# Antibody mutations at the surface of an EthD family reductase

An arginine in a loop near the N-terminus distinguishes this site on the target, an EthD family reductase from Pseudomonadota. It offers an antibody both a positive charge and a flat group to stack against. The rest of the site combines largely nonpolar helical surface, further loop residues and a short stretch of strand.

Target sequence: MIRITGTYVWREGARFDHETYEREHMALTRELLTPLGLTRLEAERFLHPKGPRAGEPVAATNAYFASLEQAQAALAQAGAQLAAHVAQYTDLQPQLRLSQLTSIA

Starting antibody Fv: VH: QVQLVQSGAEVKKPGSSVKVSCKASGGIFRHFYIHWVRQAPGQGLEWMGEILPMYDETDYNQRFKGRVTITADESTSTAYMELSSLRSEDTAVYYCARQDRYSFFRFLDIWGQGTLVTVSS VL: DIVMTQTPLSLSVTPGQPASISCRSSQSLENEGGLNSLHWYLQKPGQSPQLLIYEGFMQYSGVPDRFSGSGSGTDFTLKISRVEAEDVGVYYCMQSLQSPYTFGQGTKLEIK

Folding the sequences together gives this model.
């Protein structure tokens, strides 16, 4: 199993609209990635009771695929449209990571 | 549809400066990294530097140390590259190119038409 | 600086035949996220460079399916399954992992 993670890291003076991200961006992500092999989708909101400091993560998208080929094809086919929507909810750039998951328990 | 239109060709003497403009149309200019890449006649591509107009943040190729200045004007959607202390080996076509800040990846997808700068005595 | 080395420096290809261009970097182009910051451009005669492939393998919008990219780490390949007359020009690889961003020296493709 392959996971694509996009993490938003806080920068001084940034904005992040969690409601638009969780509703609109996640709906768009599910719509575009489901026909491309998406098996699971998660949005993380990192908890900062005193507000985030620069360098701390504030949100992350986790998208799951059965194979690396499917994950890469999903980025190639849907990535530009997903990236264009980012400006609607944040002025941060997501940091992307691909990982291979091994189930232990 | 994003387009980048550059200023016209220039002929300069050694020791002088040149300032090339790059006007963007379409898209949201403050969200673009604007890169500058040059190409000497019959040669390859050489990255000179970049600017992110949103934060007025620049990064320069140290090979040009102190000779290149990249600026941007959001009100006119125009980036500028100024190269000083010109030498004959600075004769080249100078390109501007866009990297969309909100793209997931750092590639240059839209290029200007290029500006020929000729340095001759 | 990351040095990008292309081979071959020139190619003469009969129309309809495949072509393959290699790009090697002096250090891995894989970032901490497991992605490779390697891109391929074509500069047709008298034109600005145009993006063909990004992140080693992803086809840019409007690029014909006969162009494909592969590789990871330090070794990358651009393939053209069937060369056409409009594919003539100079092909460059570029890394954007770290500043200064650097290009390969170019591979000139000609029709014979």

All structures and binding changes described here are computed, not measured. The prefixes H: and L: mark the antibody's heavy and light chains, each numbered sequentially, and unprefixed residues belong to the target. Each trial modifies the best design so far, the incumbent, and is compared with it.

## Trial 1: H:tyrosine 55 and L:leucine 35 to asparagine

H:Tyr55 rests against Arg11, and L:Leu35 against Leu96 and Leu98. With asparagine at both positions, predicted affinity falls. The variant cannot be placed reliably on the target. Lost nonpolar packing is a plausible cause, although the mutations cannot be judged separately.

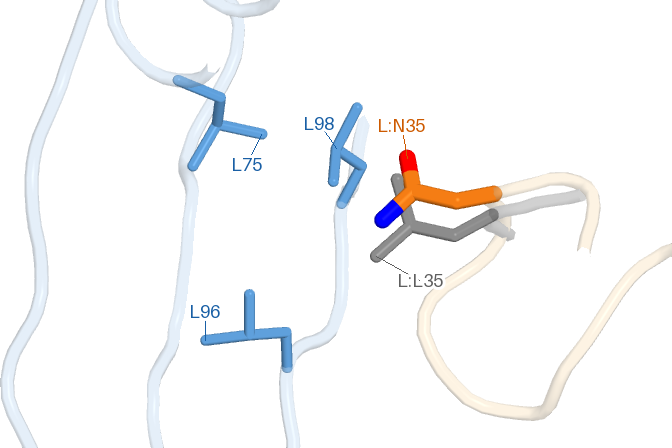
L:leucine 35 to asparagine, overlaid on the incumbent's pose, with the old side chain gray, the new orange, and target Leu75, Leu96 and Leu98 blue. Dashes in these pictures mark polar contacts in a single prediction; the text goes by what most predictions agree on, which may be fewer bonds.

## Trial 2: H:tyrosine 33 to aspartate, H:tyrosine 55 to glutamine

H:Tyr33 grazes Gln93, while H:Tyr55 lies against Arg11. Exchanging them for aspartate and glutamine is predicted to be deleterious. No dependable pose emerges, so the loss of either ring could be responsible.

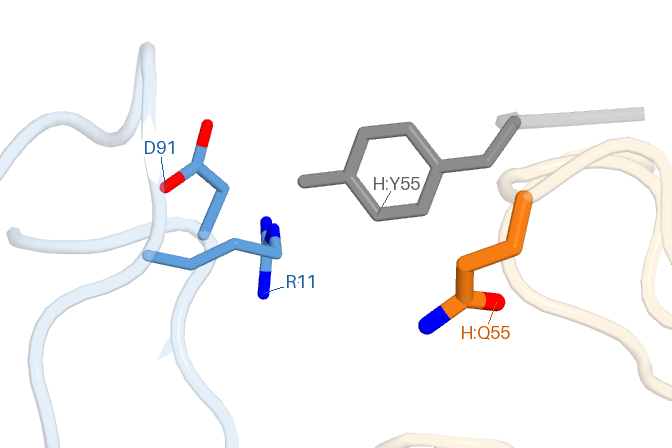
H:tyrosine 55 to glutamine, beside Arg11 and Asp91.

## Trial 3: L:glutamate 32 to aspartate

L:Glu32 hydrogen-bonds to Arg97 through its backbone. When it is shortened to aspartate, computed binding goes down. The new contacts are uncertain, but because the charge is conserved, reach or local backbone preference may matter.

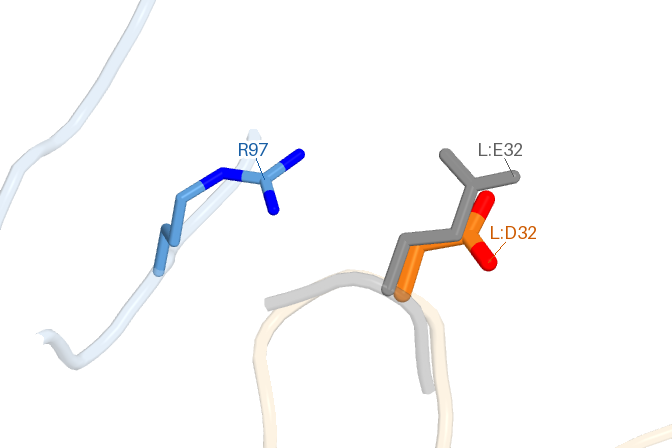
L:glutamate 32 to aspartate, beside Arg97.

## Trial 4: H:tyrosine 102 to arginine

H:Tyr102 covers Val86, Ala87, Thr90 and Asp91. Arginine here is predicted to be neutral, and the incumbent stays. The new side chain packs only against Ala87, suggesting that another long residue can stand in for the ring.

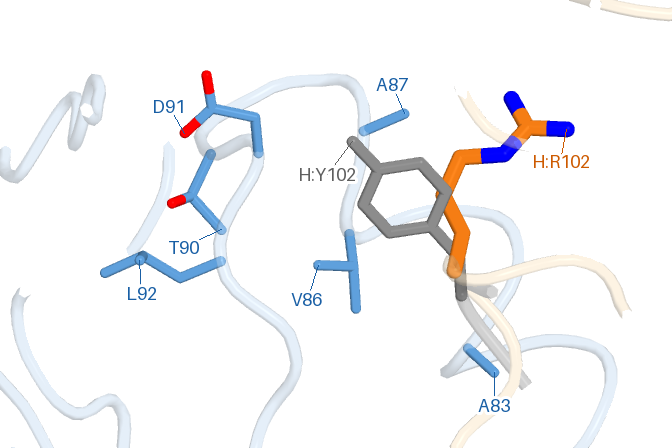
H:tyrosine 102 to arginine, with Val86, Ala87, Thr90 and Asp91.

## Trial 5: L:glycine 33 to asparagine

L:Gly33, in CDR-L1, forms a backbone-to-backbone hydrogen bond with Leu98. With asparagine, predicted affinity falls sharply. The pose is unresolved, but a likely explanation is that meeting the target strand requires glycine's small size or conformational freedom.

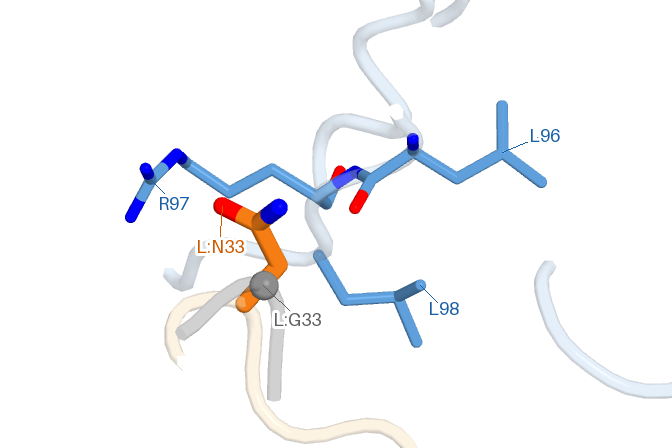
L:glycine 33 to asparagine, overlaid on the incumbent's pose near Leu96, Arg97 and Leu98.

## Trial 6: L:leucine 35 to phenylalanine

L:Leu35 contacts Leu96 and Leu98. With phenylalanine, the modelled interaction gets much stronger, and this variant becomes the incumbent. The ring keeps those partners and adds Leu75 and Arg97, probably filling the nonpolar space between helix and strand more completely. Elsewhere, H:Arg101 no longer sits near the like charge of Arg11.

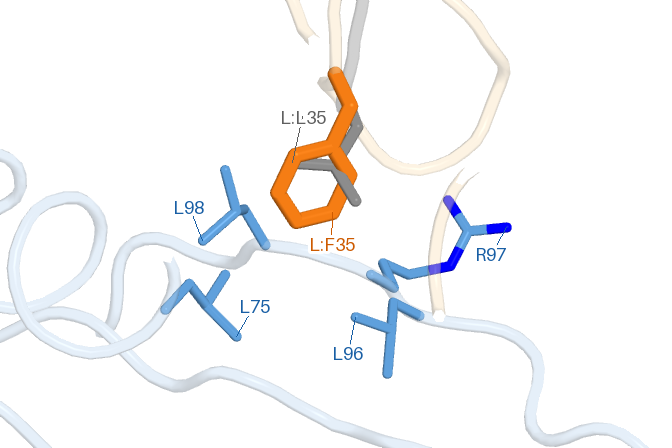
L:leucine 35 to phenylalanine, among Leu75, Leu96, Arg97 and Leu98.

## Trial 7: L:glycine 33 to valine

Valine adds a branched side chain where L:Gly33 bonds to the Leu98 backbone. Computed binding goes down steeply. L:Val33 touches Leu75, Leu96 and Leu98, but its backbone now bonds to Gln72. L:Phe35 and H:Phe105 lose Leu96, and L:Glu32 loses its bond to Arg97, so the added bulk appears to displace neighbouring residues from the strand.

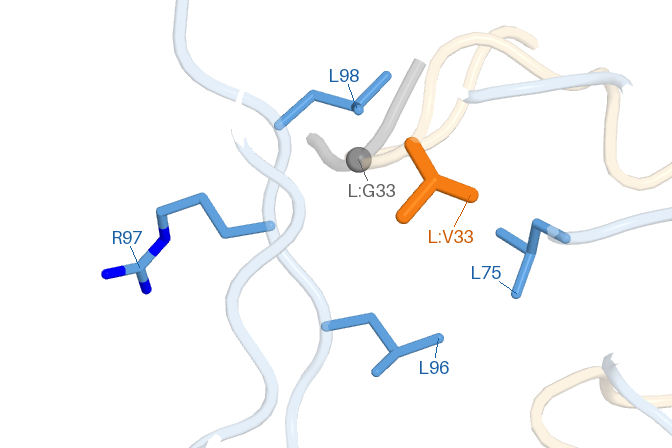
L:glycine 33 to valine, with the incumbent overlaid on the variant's pose near Leu75, Leu96, Arg97 and Leu98.

## Trial 8: H:arginine 101 to lysine, L:glycine 33 to phenylalanine

H:Arg101 hydrogen-bonds to the Asp91 backbone and, through its own backbone, to Gln93, while L:Gly33 pairs with Leu98. Introducing lysine and phenylalanine is predicted to destabilize the complex severely. The antibody sits differently, with L:Phe33 against Leu68 and H:Lys101 lacking a consistent partner. Losing the glycine could suffice to explain this, though the lysine's effect is not isolated.

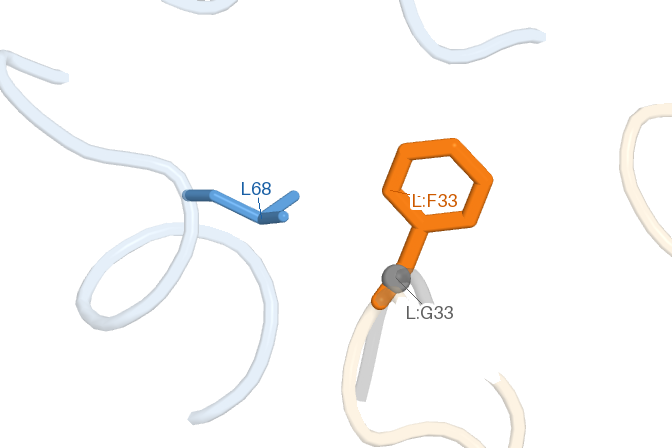
L:glycine 33 to phenylalanine, with the incumbent overlaid on the variant's pose near Leu68.

## Trial 9: H:methionine 54 to lysine

H:Met54 lies against Asp91. Lysine leaves predicted affinity essentially unchanged and is not kept. It forms a salt bridge with Asp91, and H:Tyr33 gains a hydrogen bond to Gln93. The cost of removing water from the charges may cancel these gains.

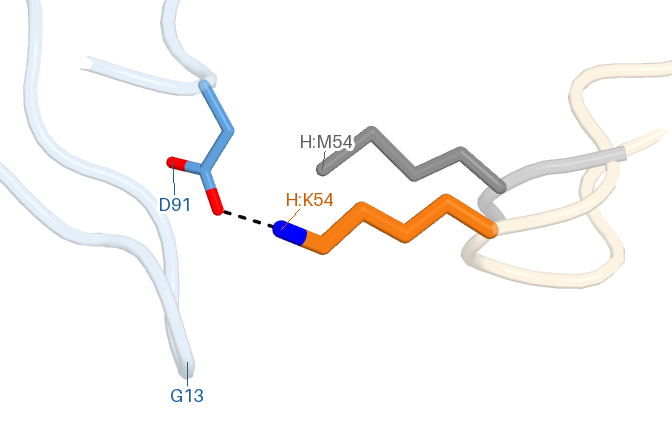
H:methionine 54 to lysine, beside Gly13 and Asp91.

## Trial 10: H:histidine 31 to lysine, L:glutamate 32 to phenylalanine

H:His31 has no persistent target contact, whereas the L:Glu32 backbone bonds to Arg97. With lysine and phenylalanine in their places, the modelled interaction gets much weaker. L:Phe32 packs against Arg97 without that bond, H:Lys31 approaches Arg15, and H:Arg101 is again near Arg11. Charge repulsion and the lost bond may both contribute.

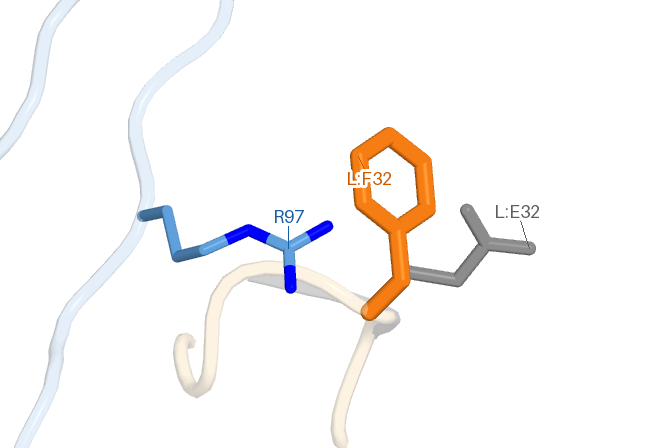
L:glutamate 32 to phenylalanine, beside Arg97.

## Trial 11: H:arginine 101 to threonine, H:tyrosine 102 to glutamine

H:Arg101 bonds to Asp91 and Gln93, while H:Tyr102 contacts Val86, Ala87 and Asp91 and bonds to the Thr90 backbone. The threonine and glutamine pair is predicted to be neutral, so the incumbent stands. H:Thr101 merely rests on Gln93, but H:Gln102 retains Val86 and Ala87 and bonds to the backbones of Ala87, Asp91 and Leu92. Asp91 also gains a salt bridge with H:Arg30 and contact with H:His31. Gains and losses seem to balance.

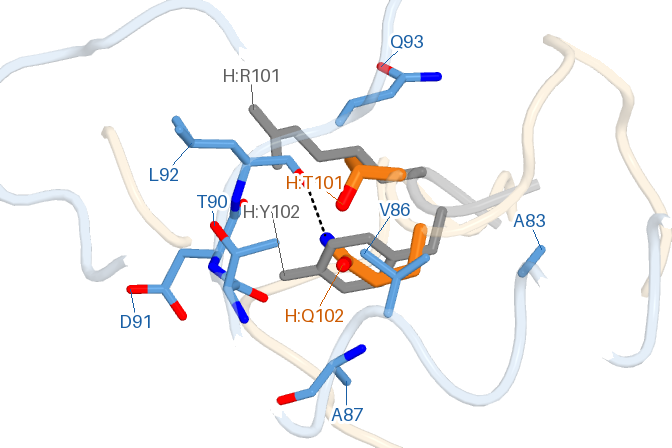
H:arginine 101 to threonine and H:tyrosine 102 to glutamine, with Val86, Ala87, Asp91, Leu92 and Gln93.

## Trial 12: H:phenylalanine 104 to tyrosine

H:Phe104 sits among Gly79, Leu82, Ala83, Pro94 and Leu96. Adding tyrosine's hydroxyl is predicted to destabilize the complex. Contact with Leu82 disappears while the rest remain, suggesting that this nonpolar patch accommodates a polar tip poorly.

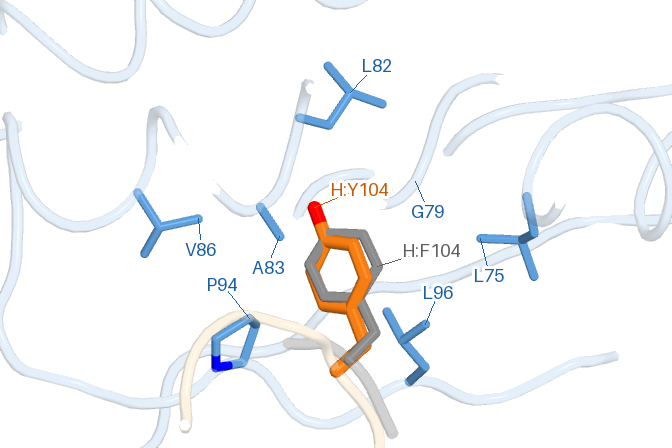
H:phenylalanine 104 to tyrosine, among Gly79, Leu82, Ala83, Pro94 and Leu96.

## Trial 13: L:methionine 58 to glutamate

L:Met58 leans on the helical residues Leu75 and Ala76. Glutamate is predicted to be strongly deleterious. It keeps only Ala76, while H:Phe104 picks up Leu75 and H:Phe105 loses Leu96. Placing an unpaired charge against nonpolar surface is the likely penalty.

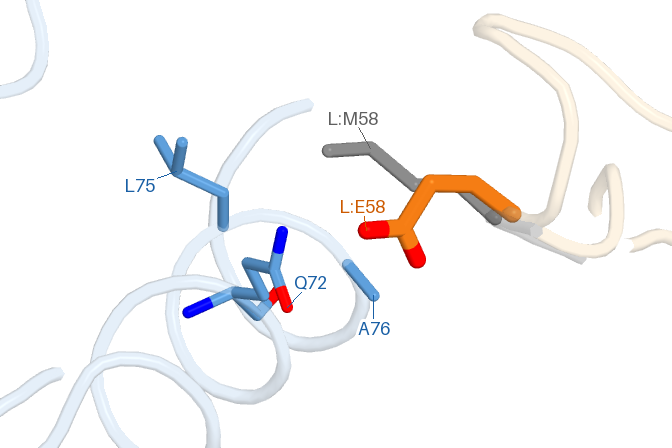
L:methionine 58 to glutamate, beside Gln72, Leu75 and Ala76.

## Trial 14: H:arginine 30 to leucine, H:tyrosine 55 to tryptophan

H:Arg30 makes no lasting target contact, and H:Tyr55 rests on Arg11. With leucine and tryptophan, predicted affinity rises, and both mutations enter the incumbent. H:Trp55 spans Arg11 and Gly13, H:Tyr33 gains a bond to Gln93, and H:Leu30 remains unengaged. The broader ring is a plausible cause, but neither mutation is tested alone.

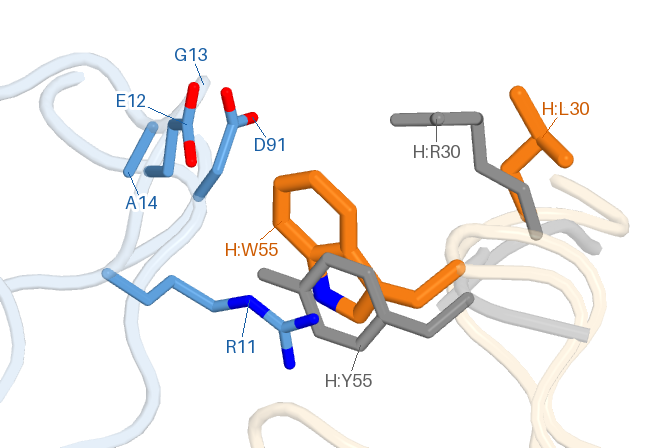
H:arginine 30 to leucine and H:tyrosine 55 to tryptophan, with Arg11, Gly13, Ala14 and Asp91.

## Trial 15: L:glycine 33 to arginine

Arginine replaces the glycine paired with the Leu98 backbone. Computed binding goes down by a large margin. Yet that hydrogen bond survives, L:Arg33 packs against Leu96 and Arg97, and H:Trp55 reaches Ala14. These contacts do not explain the loss, which may reflect backbone strain or a positive charge beside Arg97.

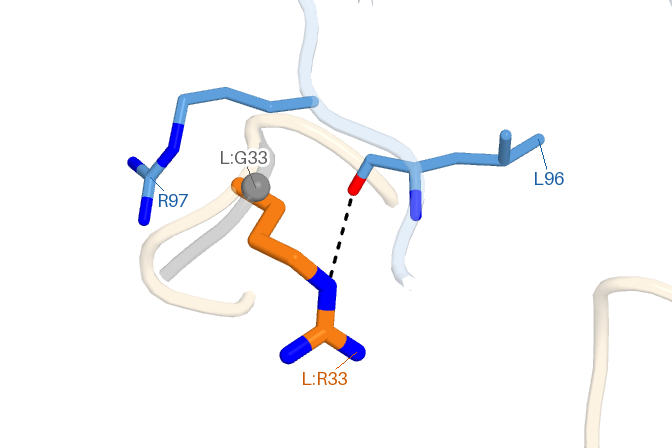
L:glycine 33 to arginine, beside Leu96 and Arg97.

## Trial 16: H:arginine 101 to tyrosine

H:Arg101 bonds to the Asp91 backbone and both bonds to and rests on Gln93. Tyrosine is predicted to be beneficial and is carried forward. It preserves these interactions and adds packing against Asp91 and Leu92, although H:Tyr33 loses its bond to Gln93. The ring probably covers the loop better while still supplying a hydrogen-bond donor.

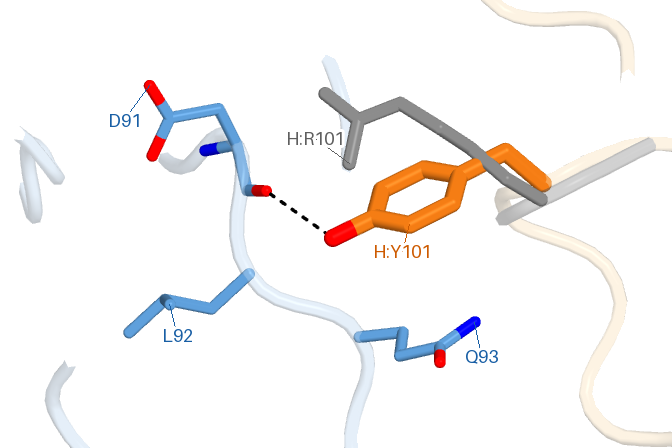
H:arginine 101 to tyrosine, with Asp91, Leu92 and Gln93.

## Trial 17: L:phenylalanine 35 to proline

L:Phe35 spans Leu75, Leu96, Arg97 and Leu98. With proline, the modelled interaction gets far weaker. L:Pro35 only brushes Gln72 and Leu75, and the strand pairing shifts: L:Gly33 bonds to the Leu96 backbone, while L:Glu32 bonds to the Leu98 backbone and trades its Arg97 hydrogen bond for a salt bridge. H:Trp55 and H:Tyr101 also lose some packing. The new polar contacts apparently cannot replace the aromatic ring.

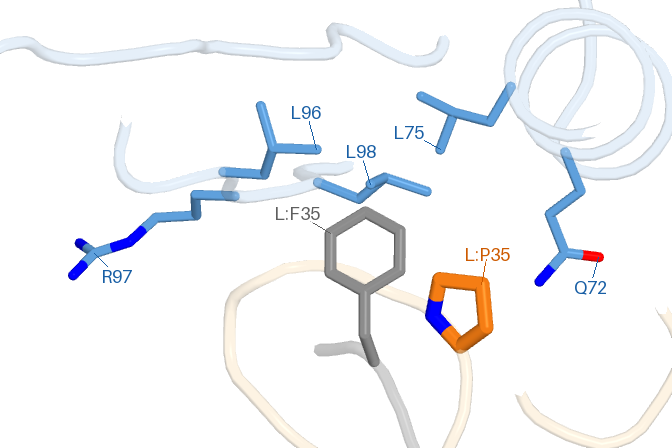
L:phenylalanine 35 to proline, with Gln72, Leu75, Leu96, Arg97 and Leu98.

## Trial 18: H:tyrosine 102 to asparagine

H:Tyr102 lies across Val86, Ala87 and Asp91 and bonds to the Thr90 backbone. Predicted affinity falls with asparagine, which only skims Ala83, Val86 and Ala87. Since arginine is tolerated here, as is glutamine alongside another mutation, asparagine is probably too short.

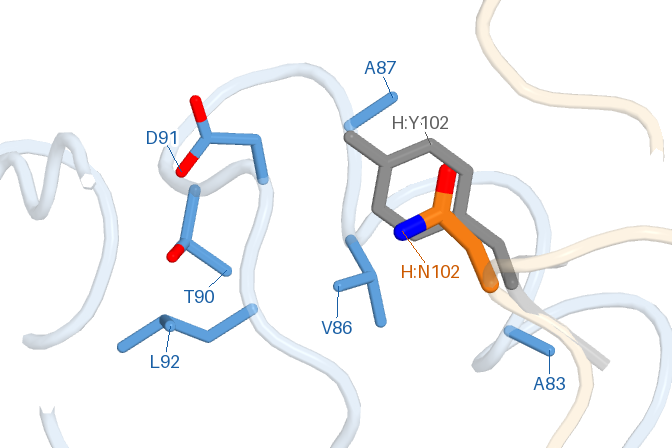
H:tyrosine 102 to asparagine, with Ala83, Val86, Ala87, Thr90 and Asp91.

## The resulting design

The best design is that of trial 16, whose predicted affinity is far above that of the start. It combines L:leucine 35 to phenylalanine, H:arginine 30 to leucine, H:tyrosine 55 to tryptophan and H:arginine 101 to tyrosine.

Final antibody Fv: VH: QVQLVQSGAEVKKPGSSVKVSCKASGGIFLHFYIHWVRQAPGQGLEWMGEILPMWDETDYNQRFKGRVTITADESTSTAYMELSSLRSEDTAVYYCARQDYYSFFRFLDIWGQGTLVTVSS VL: DIVMTQTPLSLSVTPGQPASISCRSSQSLENEGGFNSLHWYLQKPGQSPQLLIYEGFMQYSGVPDRFSGSGSGTDFTLKISRVEAEDVGVYYCMQSLQSPYTFGQGTKLEIK

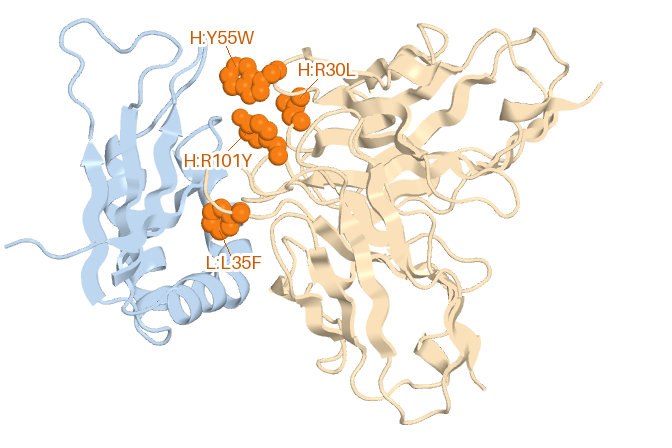
The whole final complex, with the target pale blue, the antibody pale orange and side chains that differ from the start as orange spheres.

## What this target wants from a binder

The predictions favor nonpolar side chains over the helix and strand. Phenylalanine suits L:35, where it bridges Leu75 and the strand leucines, and is preferred to tyrosine at H:104. Beside Ala76, L:58 fares much better as methionine than as glutamate. For backbone pairing with Leu98 they favor glycine at L:33, with glutamate retained at L:32 beside Arg97.

Over the loops, the predictions favor tyrosine at H:101, which combines packing with hydrogen bonds, and a side chain at H:102 long enough to rest on Ala87. Arg11 is met by a salt bridge from H:Glu57, which is never varied, and by a large aromatic at H:55, whose support comes only from paired mutations.

The changes to avoid on this computed evidence are any side chain at L:33, proline at L:35, shortening at L:32, a residue as short as asparagine at H:102, and polar or charged groups on the nonpolar patch. Extra positive charge near the target's arginines is also suspect, and a new salt bridge does not by itself guarantee higher predicted affinity.